# Mutating a nanobody against a DNA transformation protein

## The starting design and how it sits

The starting design is a nanobody (VHH) modelled against a DNA transformation protein, whose sequence here may cover only one domain.

Target: MPAIKAFLEHVLEKLTSLGPVTGRSMFGGFGVFHDEEMFGLISNDVLYLKADDSNREDYLSRGSSQYKPMPYFRVPDDVFENSEDLSRWAQKSVAIAHAPPKKKK

Starting nanobody: QVQLQESGGGLVQPGGSLRLSCAASGFTGPVFASSWVRQAPGEGREWVSFIFGRTDETYYADSVKGRFTIARDNVKNTLYLLMDSLKSDDTAVYYCAKSAYSLGDPGREYWGQGTQVTVSS

The predicted pose of the binder on its target:
Amino acid sequence: MPAIKAFLEHVLEKLTSLGPVTGRSMFGGFGVFHDEEMFGLISNDVLYLKADDSNREDYLSRGSSQYKPMPYFRVPDDVFENSEDLSRWAQKSVAIAHAPPKKKK
Amino acid sequence: QVQLQESGGGLVQPGGSLRLSCAASGFTGPVFASSWVRQAPGEGREWVSFIFGRTDETYYADSVKGRFTIARDNVKNTLYLLMDSLKSDDTAVYYCAKSAYSLGDPGREYWGQGTQVTVSS
Repeated sequence: MPAIKAFLEHVLEKLTSLGPVTGRSMFGGFGVFHDEEMFGLISNDVLYLKADDSNREDYLSRGSSQYKPMPYFRVPDDVFENSEDLSRWAQKSVAIAHAPPKKKK
Repeated sequence: QVQLQESGGGLVQPGGSLRLSCAASGFTGPVFASSWVRQAPGEGREWVSFIFGRTDETYYADSVKGRFTIARDNVKNTLYLLMDSLKSDDTAVYYCAKSAYSLGDPGREYWGQGTQVTVSS
């Protein structure tokens, strides 16, 4: 119905290979969930994916911006447009989202 | 049915403190995200603080980090924003927003009406 959901539906279609992926309205955009864990964020028709120390450099080396202050980074355009690359990058984010939180000092 | 009501705003001098409250009622499903958002006249919205319902992870915008603290009281169903070392740039209407499951929708975002914070000498 509203045009603001069109990009969410497009993202969900590209990520069907990851299994149960859904979008939920939050933070003025959409949270992207695999099962019950949030691995992505959509804001202003831009997809950001969760990163940690294991994959952050993949984004930083491409000049991707962070959705500050949260650990979600903009997917590079060439990655987003290539479904195999997008799925591979998103799979890492899904794994990060399902990992137990580490204690912080 | 869902109601979010902010309170605690007001006029304060630079360097002062305020505590904002957001009383919540009418939710029939779990809240999975809560945030404080501010908007100055003629400007866009700025998300200043977030808390996730499942993990209690909290995040702060760089502009408020170290000065603002988000806290949640699940017994009173109230979200707080403790604001210290206030600056004129903090002048805005502050809104609380909550995302929750609702009937017929896997997730919906609800907003309060806002409370004015004015930092001026």

Numbering runs sequentially along each chain, not by an antibody scheme. All structures and binding effects are computed estimates that only experiments could confirm.

The nanobody gathers around a target loop formed by Met26, Phe27 and Gly28. Binder residues Ala33, Ser35, Trp47, Phe50 and Phe52 surround target Phe27. From CDR3, Ser99 hydrogen-bonds to the target backbone at Ser25, and Glu109 does so at Phe27 and Gly28. In CDR2, Tyr59 lies against target Pro69, Met70 and Pro71, while Arg54 forms a salt bridge with target Glu37.

Each candidate mutates the binder and is compared with the parent sequence, the best design up to that point.

## Candidate 1: tyrosine in place of Phe32

Phe32, in CDR1, rests against target Arg24 and Met26. Adding a hydroxyl to its ring is predicted to be beneficial, and this candidate becomes the parent sequence.

Tyr32 keeps only the contact with target Arg24. Binder Gly107 gains a backbone hydrogen bond with target Ser25, while binder Ser35 and Tyr101 lose contact with target Phe27 and Arg24, respectively. The benefit may come indirectly, from CDR3 settling differently.

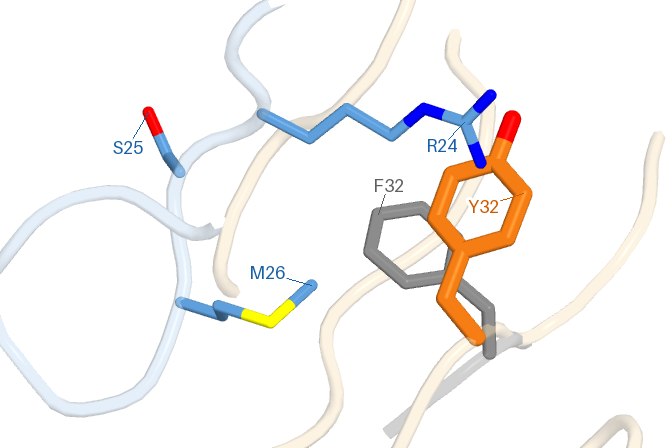
Tyrosine (orange) in place of Phe32 (gray), with target Arg24, Ser25 and Met26 (blue). Dashes in these pictures mark polar contacts in a single prediction; the text counts only contacts that most of the models share.

## Candidate 2: histidine in place of Ser99, glutamate in place of Arg108

Both positions are in CDR3. Ser99 bonds to the backbone of target Ser25 and touches target Met26, while Arg108 only grazes target Ser25. Predicted affinity falls sharply.

No reliable bound arrangement emerges, so there are no new contacts to read. The larger ring, the charge reversal or both could be responsible.

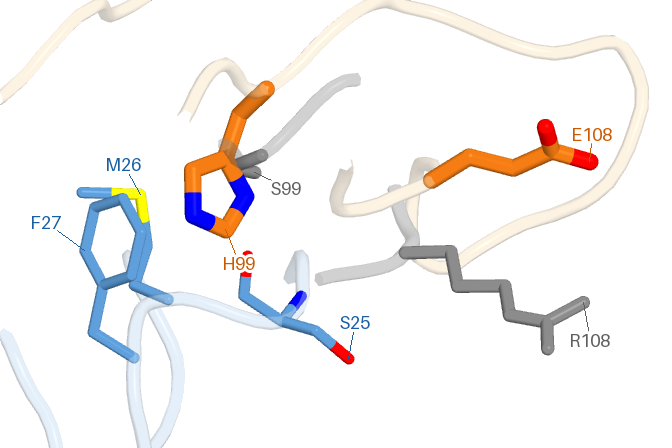
Histidine in place of Ser99 and glutamate in place of Arg108, with target Ser25, Met26 and Phe27.

## Candidate 3: lysine in place of Pro30, histidine in place of Ser99

Pro30, in CDR1, has no lasting contact with the target, whereas Ser99 engages target Ser25 and Met26. The pair is predicted to be deleterious.

Lys30 finds no steady partner. His99 lies against target Met26 and Phe27, but the hydrogen bonds from binder positions 99 and 107 to the backbone of target Ser25 disappear, and binder Ala33 leaves target Phe27. These losses may outweigh new packing by binder Tyr32 and Thr55.

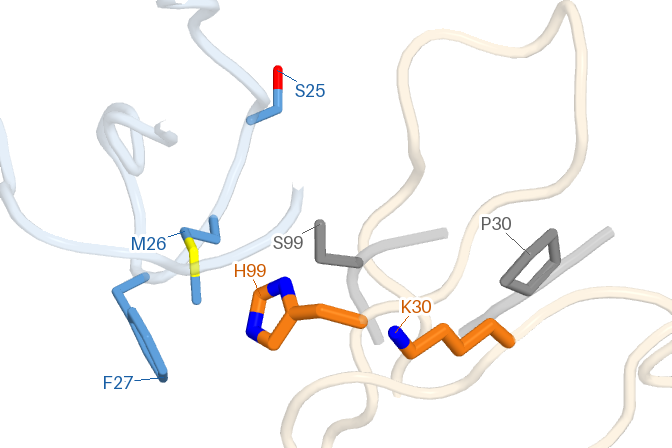
Histidine in place of Ser99 and lysine in place of Pro30, with target Ser25, Met26 and Phe27.

## Candidate 4: glutamine in place of Ser99

Here the serine beside target Ser25 and Met26 changes alone, to a longer side chain that can also form hydrogen bonds. Computed binding goes down steeply.

The nanobody can no longer be placed with confidence. Polarity alone seems insufficient: glutamine probably carries its amide too far out to reproduce serine's short link to the backbone.

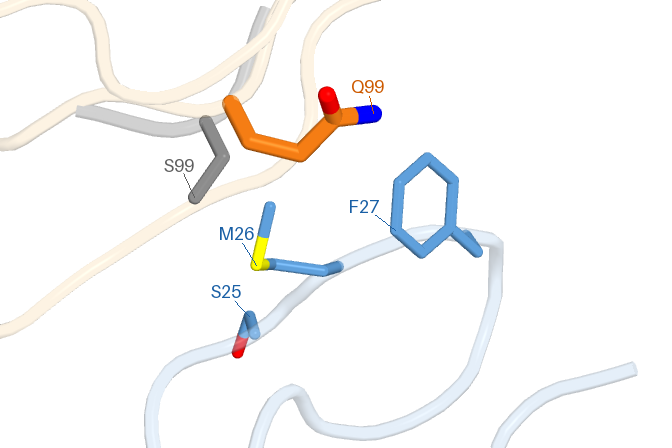
Glutamine in place of Ser99, with target Ser25, Met26 and Phe27.

## Candidate 5: aspartate in place of Glu109

In the parent sequence, Glu109 of CDR3 lies along target Ser25, Met26 and Phe27 and bonds to the target backbone at Phe27 and Gly28. Aspartate keeps the charge but is one methylene shorter. Predicted affinity falls.

Asp109 retains those bonds but no longer touches target Ser25, whose backbone also loses its bonds to binder Ser99 and Gly107. A shorter acid may have to draw CDR3 into a new position, which appears costly in this sequence.

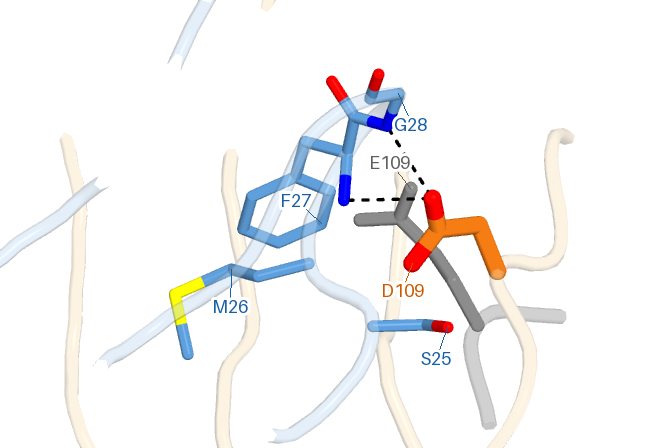
Aspartate in place of Glu109, with target Ser25, Met26, Phe27 and Gly28.

## Candidate 6: arginine in place of Leu103

Leu103 sits in CDR3 without a steady target partner. Exchanging this hydrophobic residue for a charged one is predicted to be neutral, and the parent sequence stays as it is.

Arg103 makes no persistent contact either, which probably explains why so large a chemical change matters so little.

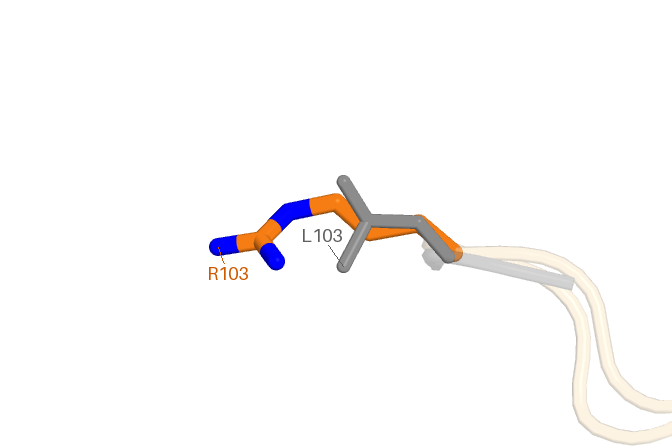
Arginine in place of Leu103, with no target residue near enough to draw.

## Candidate 7: phenylalanine in place of Tyr59, arginine in place of Ser99

Tyr59 of CDR2 covers target Pro69, Met70 and Pro71, and Ser99 meets target Ser25 and Met26. Together the mutations are predicted to be severely damaging.

No trustworthy complex results. A long, charged arginine may fit poorly beside the target loop, but its effect cannot be separated from the loss of the tyrosine hydroxyl.

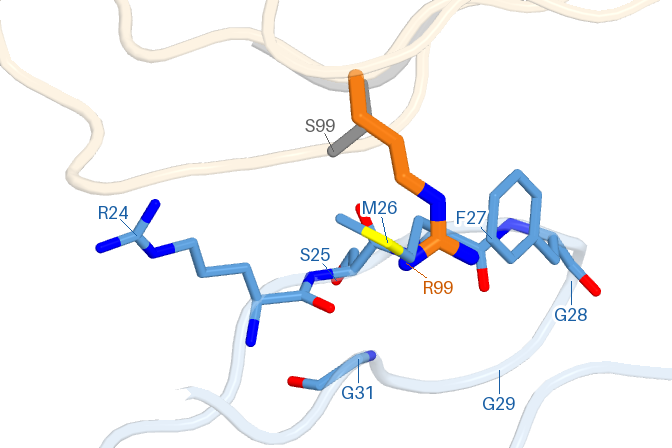
Arginine in place of Ser99, overlaid on the parent's pose, with target residues including Ser25, Met26 and Phe27.

## Candidate 8: asparagine in place of Gly107, histidine in place of Glu109

In CDR3, Gly107 bonds through its backbone to target Ser25, and Glu109 holds the target backbone at Phe27 and Gly28. Computed binding goes down by a wide margin.

The binding geometry is left uncertain. Histidine lacks the carboxylate that suits backbone NH groups, and asparagine restricts a loop more than glycine does, so either could contribute.

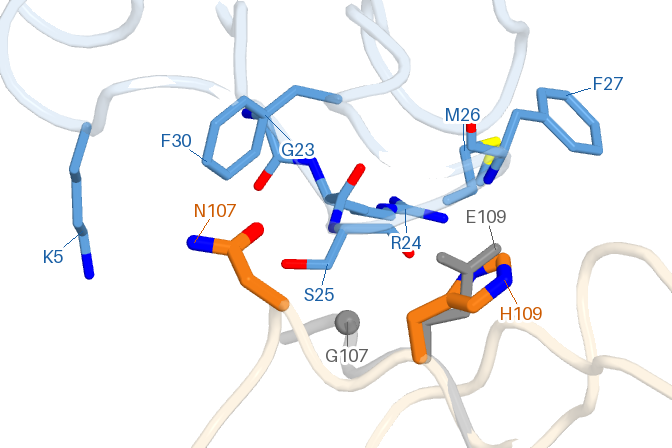
Histidine in place of Glu109 and asparagine in place of Gly107, overlaid on the parent's pose, with target residues including Arg24 through Phe27.

## Candidate 9: histidine in place of Ser99, aspartate in place of Glu109

Between them, Ser99 and Glu109 bond to the target backbone at Ser25, Phe27 and Gly28, and both touch target Met26. Predicted affinity rises, and both mutations join Tyr32 in the parent sequence.

His99 rests on target Phe27, and Asp109 keeps the bonds to target Phe27 and Gly28. Binder Tyr32 trades target Arg24 for Met26 and Phe33 and bonds to the backbone of target Met38. Binder Phe52 loses that methionine, and binder Gly107 loses its backbone pairing with target Ser25.

Aspartate is unfavorable alone, as are both earlier histidine candidates. Perhaps the shorter acid makes room for the ring: neighboring mutations need not have additive effects.

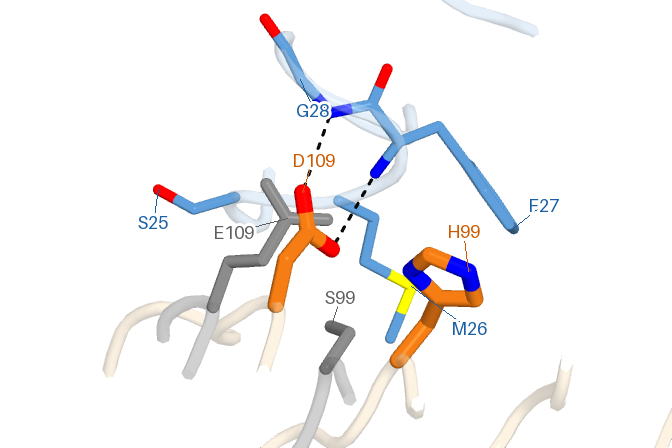
Aspartate in place of Glu109 and histidine in place of Ser99, with target Ser25 through Gly28.

## Candidate 10: asparagine in place of both Thr58 and Asp109

Thr58, in CDR2, makes no regular target contact. Asp109 touches target Met26 and Phe27 and bonds to the target backbone at Phe27 and Gly28. The combination is predicted to be strongly deleterious.

It yields no dependable placement. Asparagine resembles aspartate in size but is uncharged and a weaker hydrogen-bond acceptor, which suggests the carboxylate matters, although position 58 could also play a part.

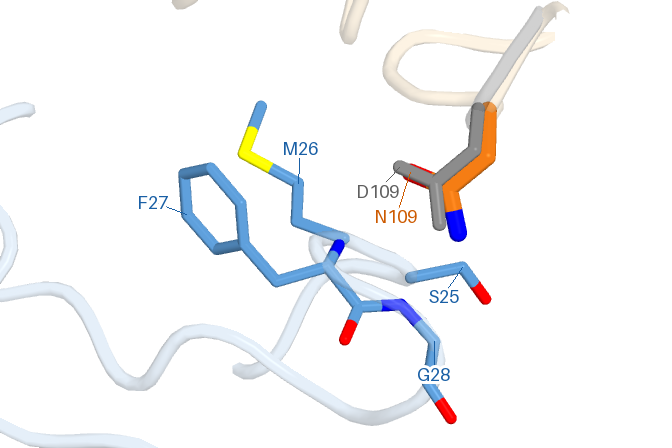
Asparagine in place of Asp109, overlaid on the parent's pose, with target Ser25 through Gly28.

## Candidate 11: arginine in place of Leu103, threonine in place of Pro106

Within CDR3, Leu103 has no steady partner, and Pro106 brushes target Arg24 and Ser25. This pair is predicted to be advantageous, and both mutations enter the parent sequence.

Arg103 remains unengaged, and Thr106 only skims target Arg24, so the contacts do not explain the gain. Replacing proline might relax the loop, but that mutation is not tested alone.

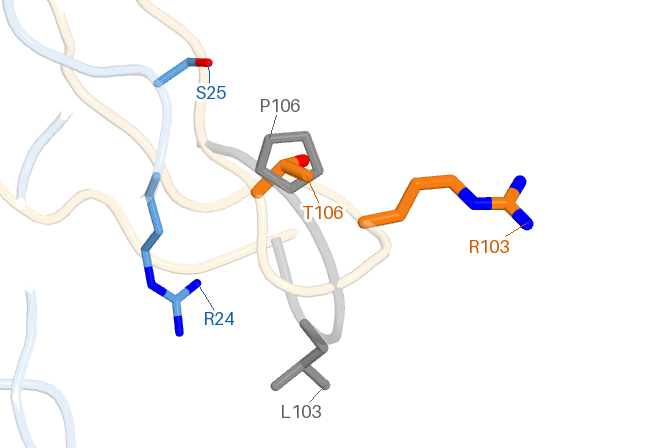
Threonine in place of Pro106 and arginine in place of Leu103, with target Arg24 and Ser25.

## Candidate 12: lysine in place of Pro30, isoleucine in place of Ala33

In CDR1, Pro30 lacks a stable contact, while Ala33 sits against target Phe27. Computed binding goes down.

Ile33 makes only glancing contact with target Met26, Phe27 and Met70, and binder Trp47 loses its packing and hydrogen bond with target Tyr67. New salt bridges join binder Lys30 to target Glu36 and binder Glu57 to target Lys50. They apparently fail to compensate for the disturbed packing.

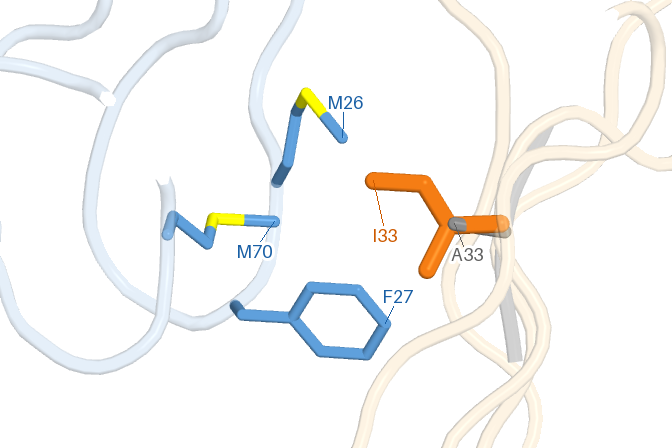
Isoleucine in place of Ala33, with target Met26, Phe27 and Met70.

## Candidate 13: isoleucine in place of Ala33, glutamate in place of Arg108

Ala33 touches target Phe27, and in the current parent Arg108 pairs backbone to backbone with target Ser25. The change is predicted to be highly damaging.

Ile33 meets target Met26 instead, Glu108 loses steady contact, and binder Tyr32 and Trp47 give up their hydrogen bonds to target Met38 and Tyr67. Added bulk and reversed charge may both shift the binding loops.

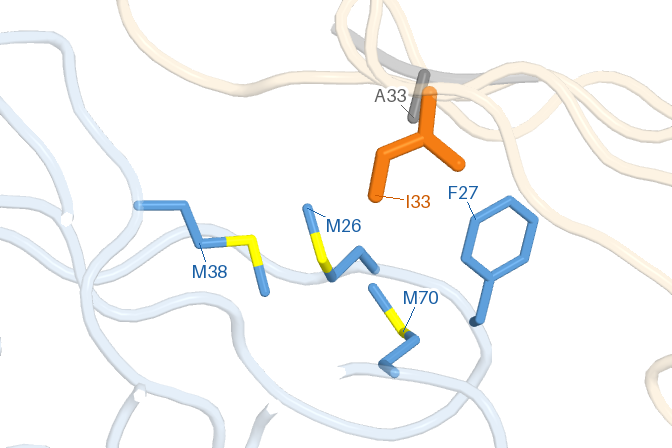
Isoleucine in place of Ala33, with target Met26, Phe27, Met38 and Met70.

## Candidate 14: threonine in place of Tyr32, leucine in place of Tyr59

Tyr32 of CDR1 nestles among target Met26, Phe33 and Met38, bonding to the last one's backbone. Tyr59 of CDR2 lies on target Pro69 and Pro71. Predicted affinity falls greatly.

No convincing complex is found. Aromatic faces suit methionines and prolines, so removing both rings plausibly strips away important packing, though their separate shares are unknown.

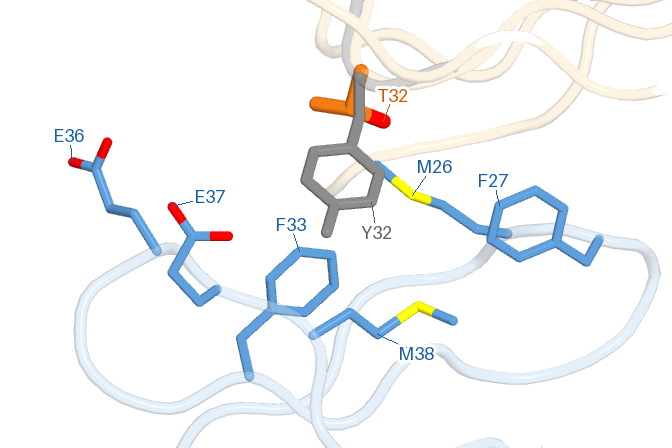
Threonine in place of Tyr32, overlaid on the parent's pose, with target residues including Met26, Phe33 and Met38.

## Candidate 15: isoleucine in place of Ala33, glycine in place of Asp105

Ala33 contacts target Phe27, while Asp105 of CDR3 just reaches target Gly23 and Arg24. Computed binding goes down sharply.

The nanobody's position is too uncertain to interpret. Crowding from isoleucine and extra loop flexibility from glycine are both possible causes.

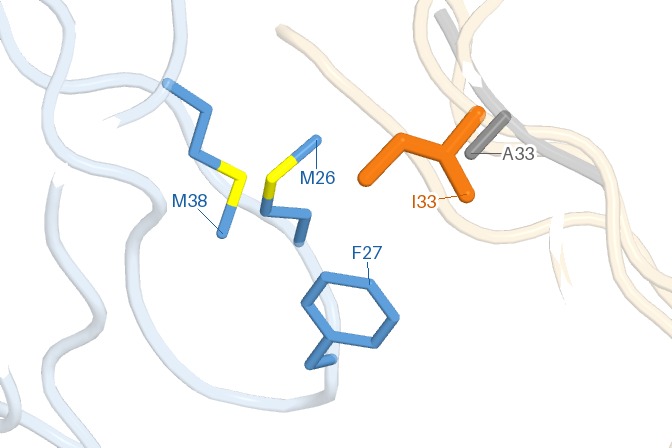
Isoleucine in place of Ala33, with target Met26, Phe27 and Met38.

## Candidate 16: isoleucine in place of Ala33, valine in place of Ala100

Ala33 rests on target Phe27, and Ala100 of CDR3 lightly touches target Met26. Enlarging both is predicted to be strongly deleterious.

Ile33 again moves to target Met26, Val100 has no steady contact, and binder Phe50 loses target Phe27. The salt bridge from binder Glu57 to target Lys50 reappears. Every candidate containing Ile33 fares worse, suggesting limited room there, although each carries a second mutation.

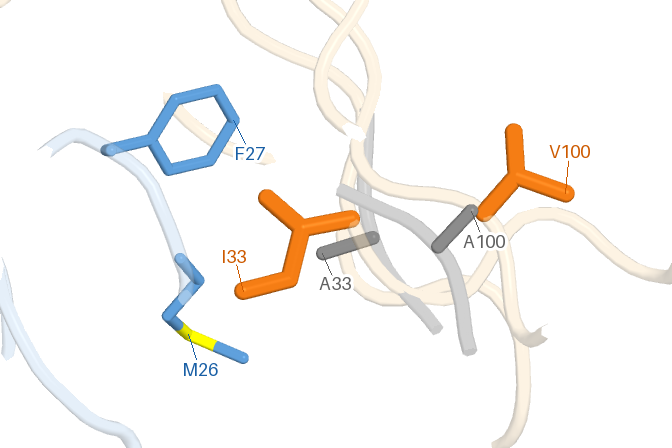
Isoleucine in place of Ala33 and valine in place of Ala100, with target Met26 and Phe27.

## The final design

The best design overall is candidate 11, which carries Tyr32, His99, Arg103, Thr106 and Asp109. Its predicted binding is far better than that of the starting design, and its interface is modelled with moderate confidence.

Final nanobody: QVQLQESGGGLVQPGGSLRLSCAASGFTGPVYASSWVRQAPGEGREWVSFIFGRTDETYYADSVKGRFTIARDNVKNTLYLLMDSLKSDDTAVYYCAKHAYSRGDTGRDYWGQGTQVTVSS

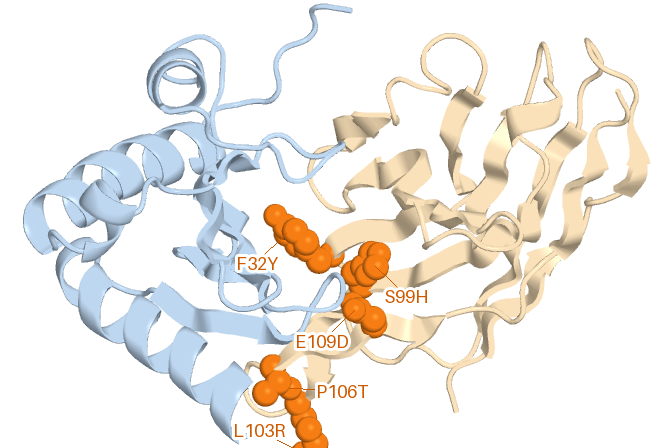
The whole final complex, with the target pale blue, the binder pale orange and side chains that differ from the start as orange spheres.

## What this target wants from a binder

The predictions favor a binder that encloses target Phe27 while hydrogen-bonding to the nearby backbone. Binder Trp47, Phe50 and His99 supply rings around it, alongside a small Ala33. An acid at binder position 109 holds the target backbone at Phe27 and Gly28, and is best chosen together with position 99: glutamate with serine or, better, aspartate with histidine.

Around this center, the predictions favor binder Tyr32 against target Met26, Phe33 and Met38, and keeping binder Tyr59 on target Pro69 and Pro71. Binder Arg54 pairs with target Glu37, although its importance, like that of binder Trp47 and Phe50, is inferred from contacts alone. Binder position 103 accepts either leucine or arginine.

The predictions argue against glutamine at binder position 99. From paired mutations, they also caution against arginine at 99, isoleucine at 33, glutamate at 108, losing the acid at 109, and removing the rings at 32 and 59 together. Preserving the fit around the target loop appears to count for more than adding salt bridges elsewhere.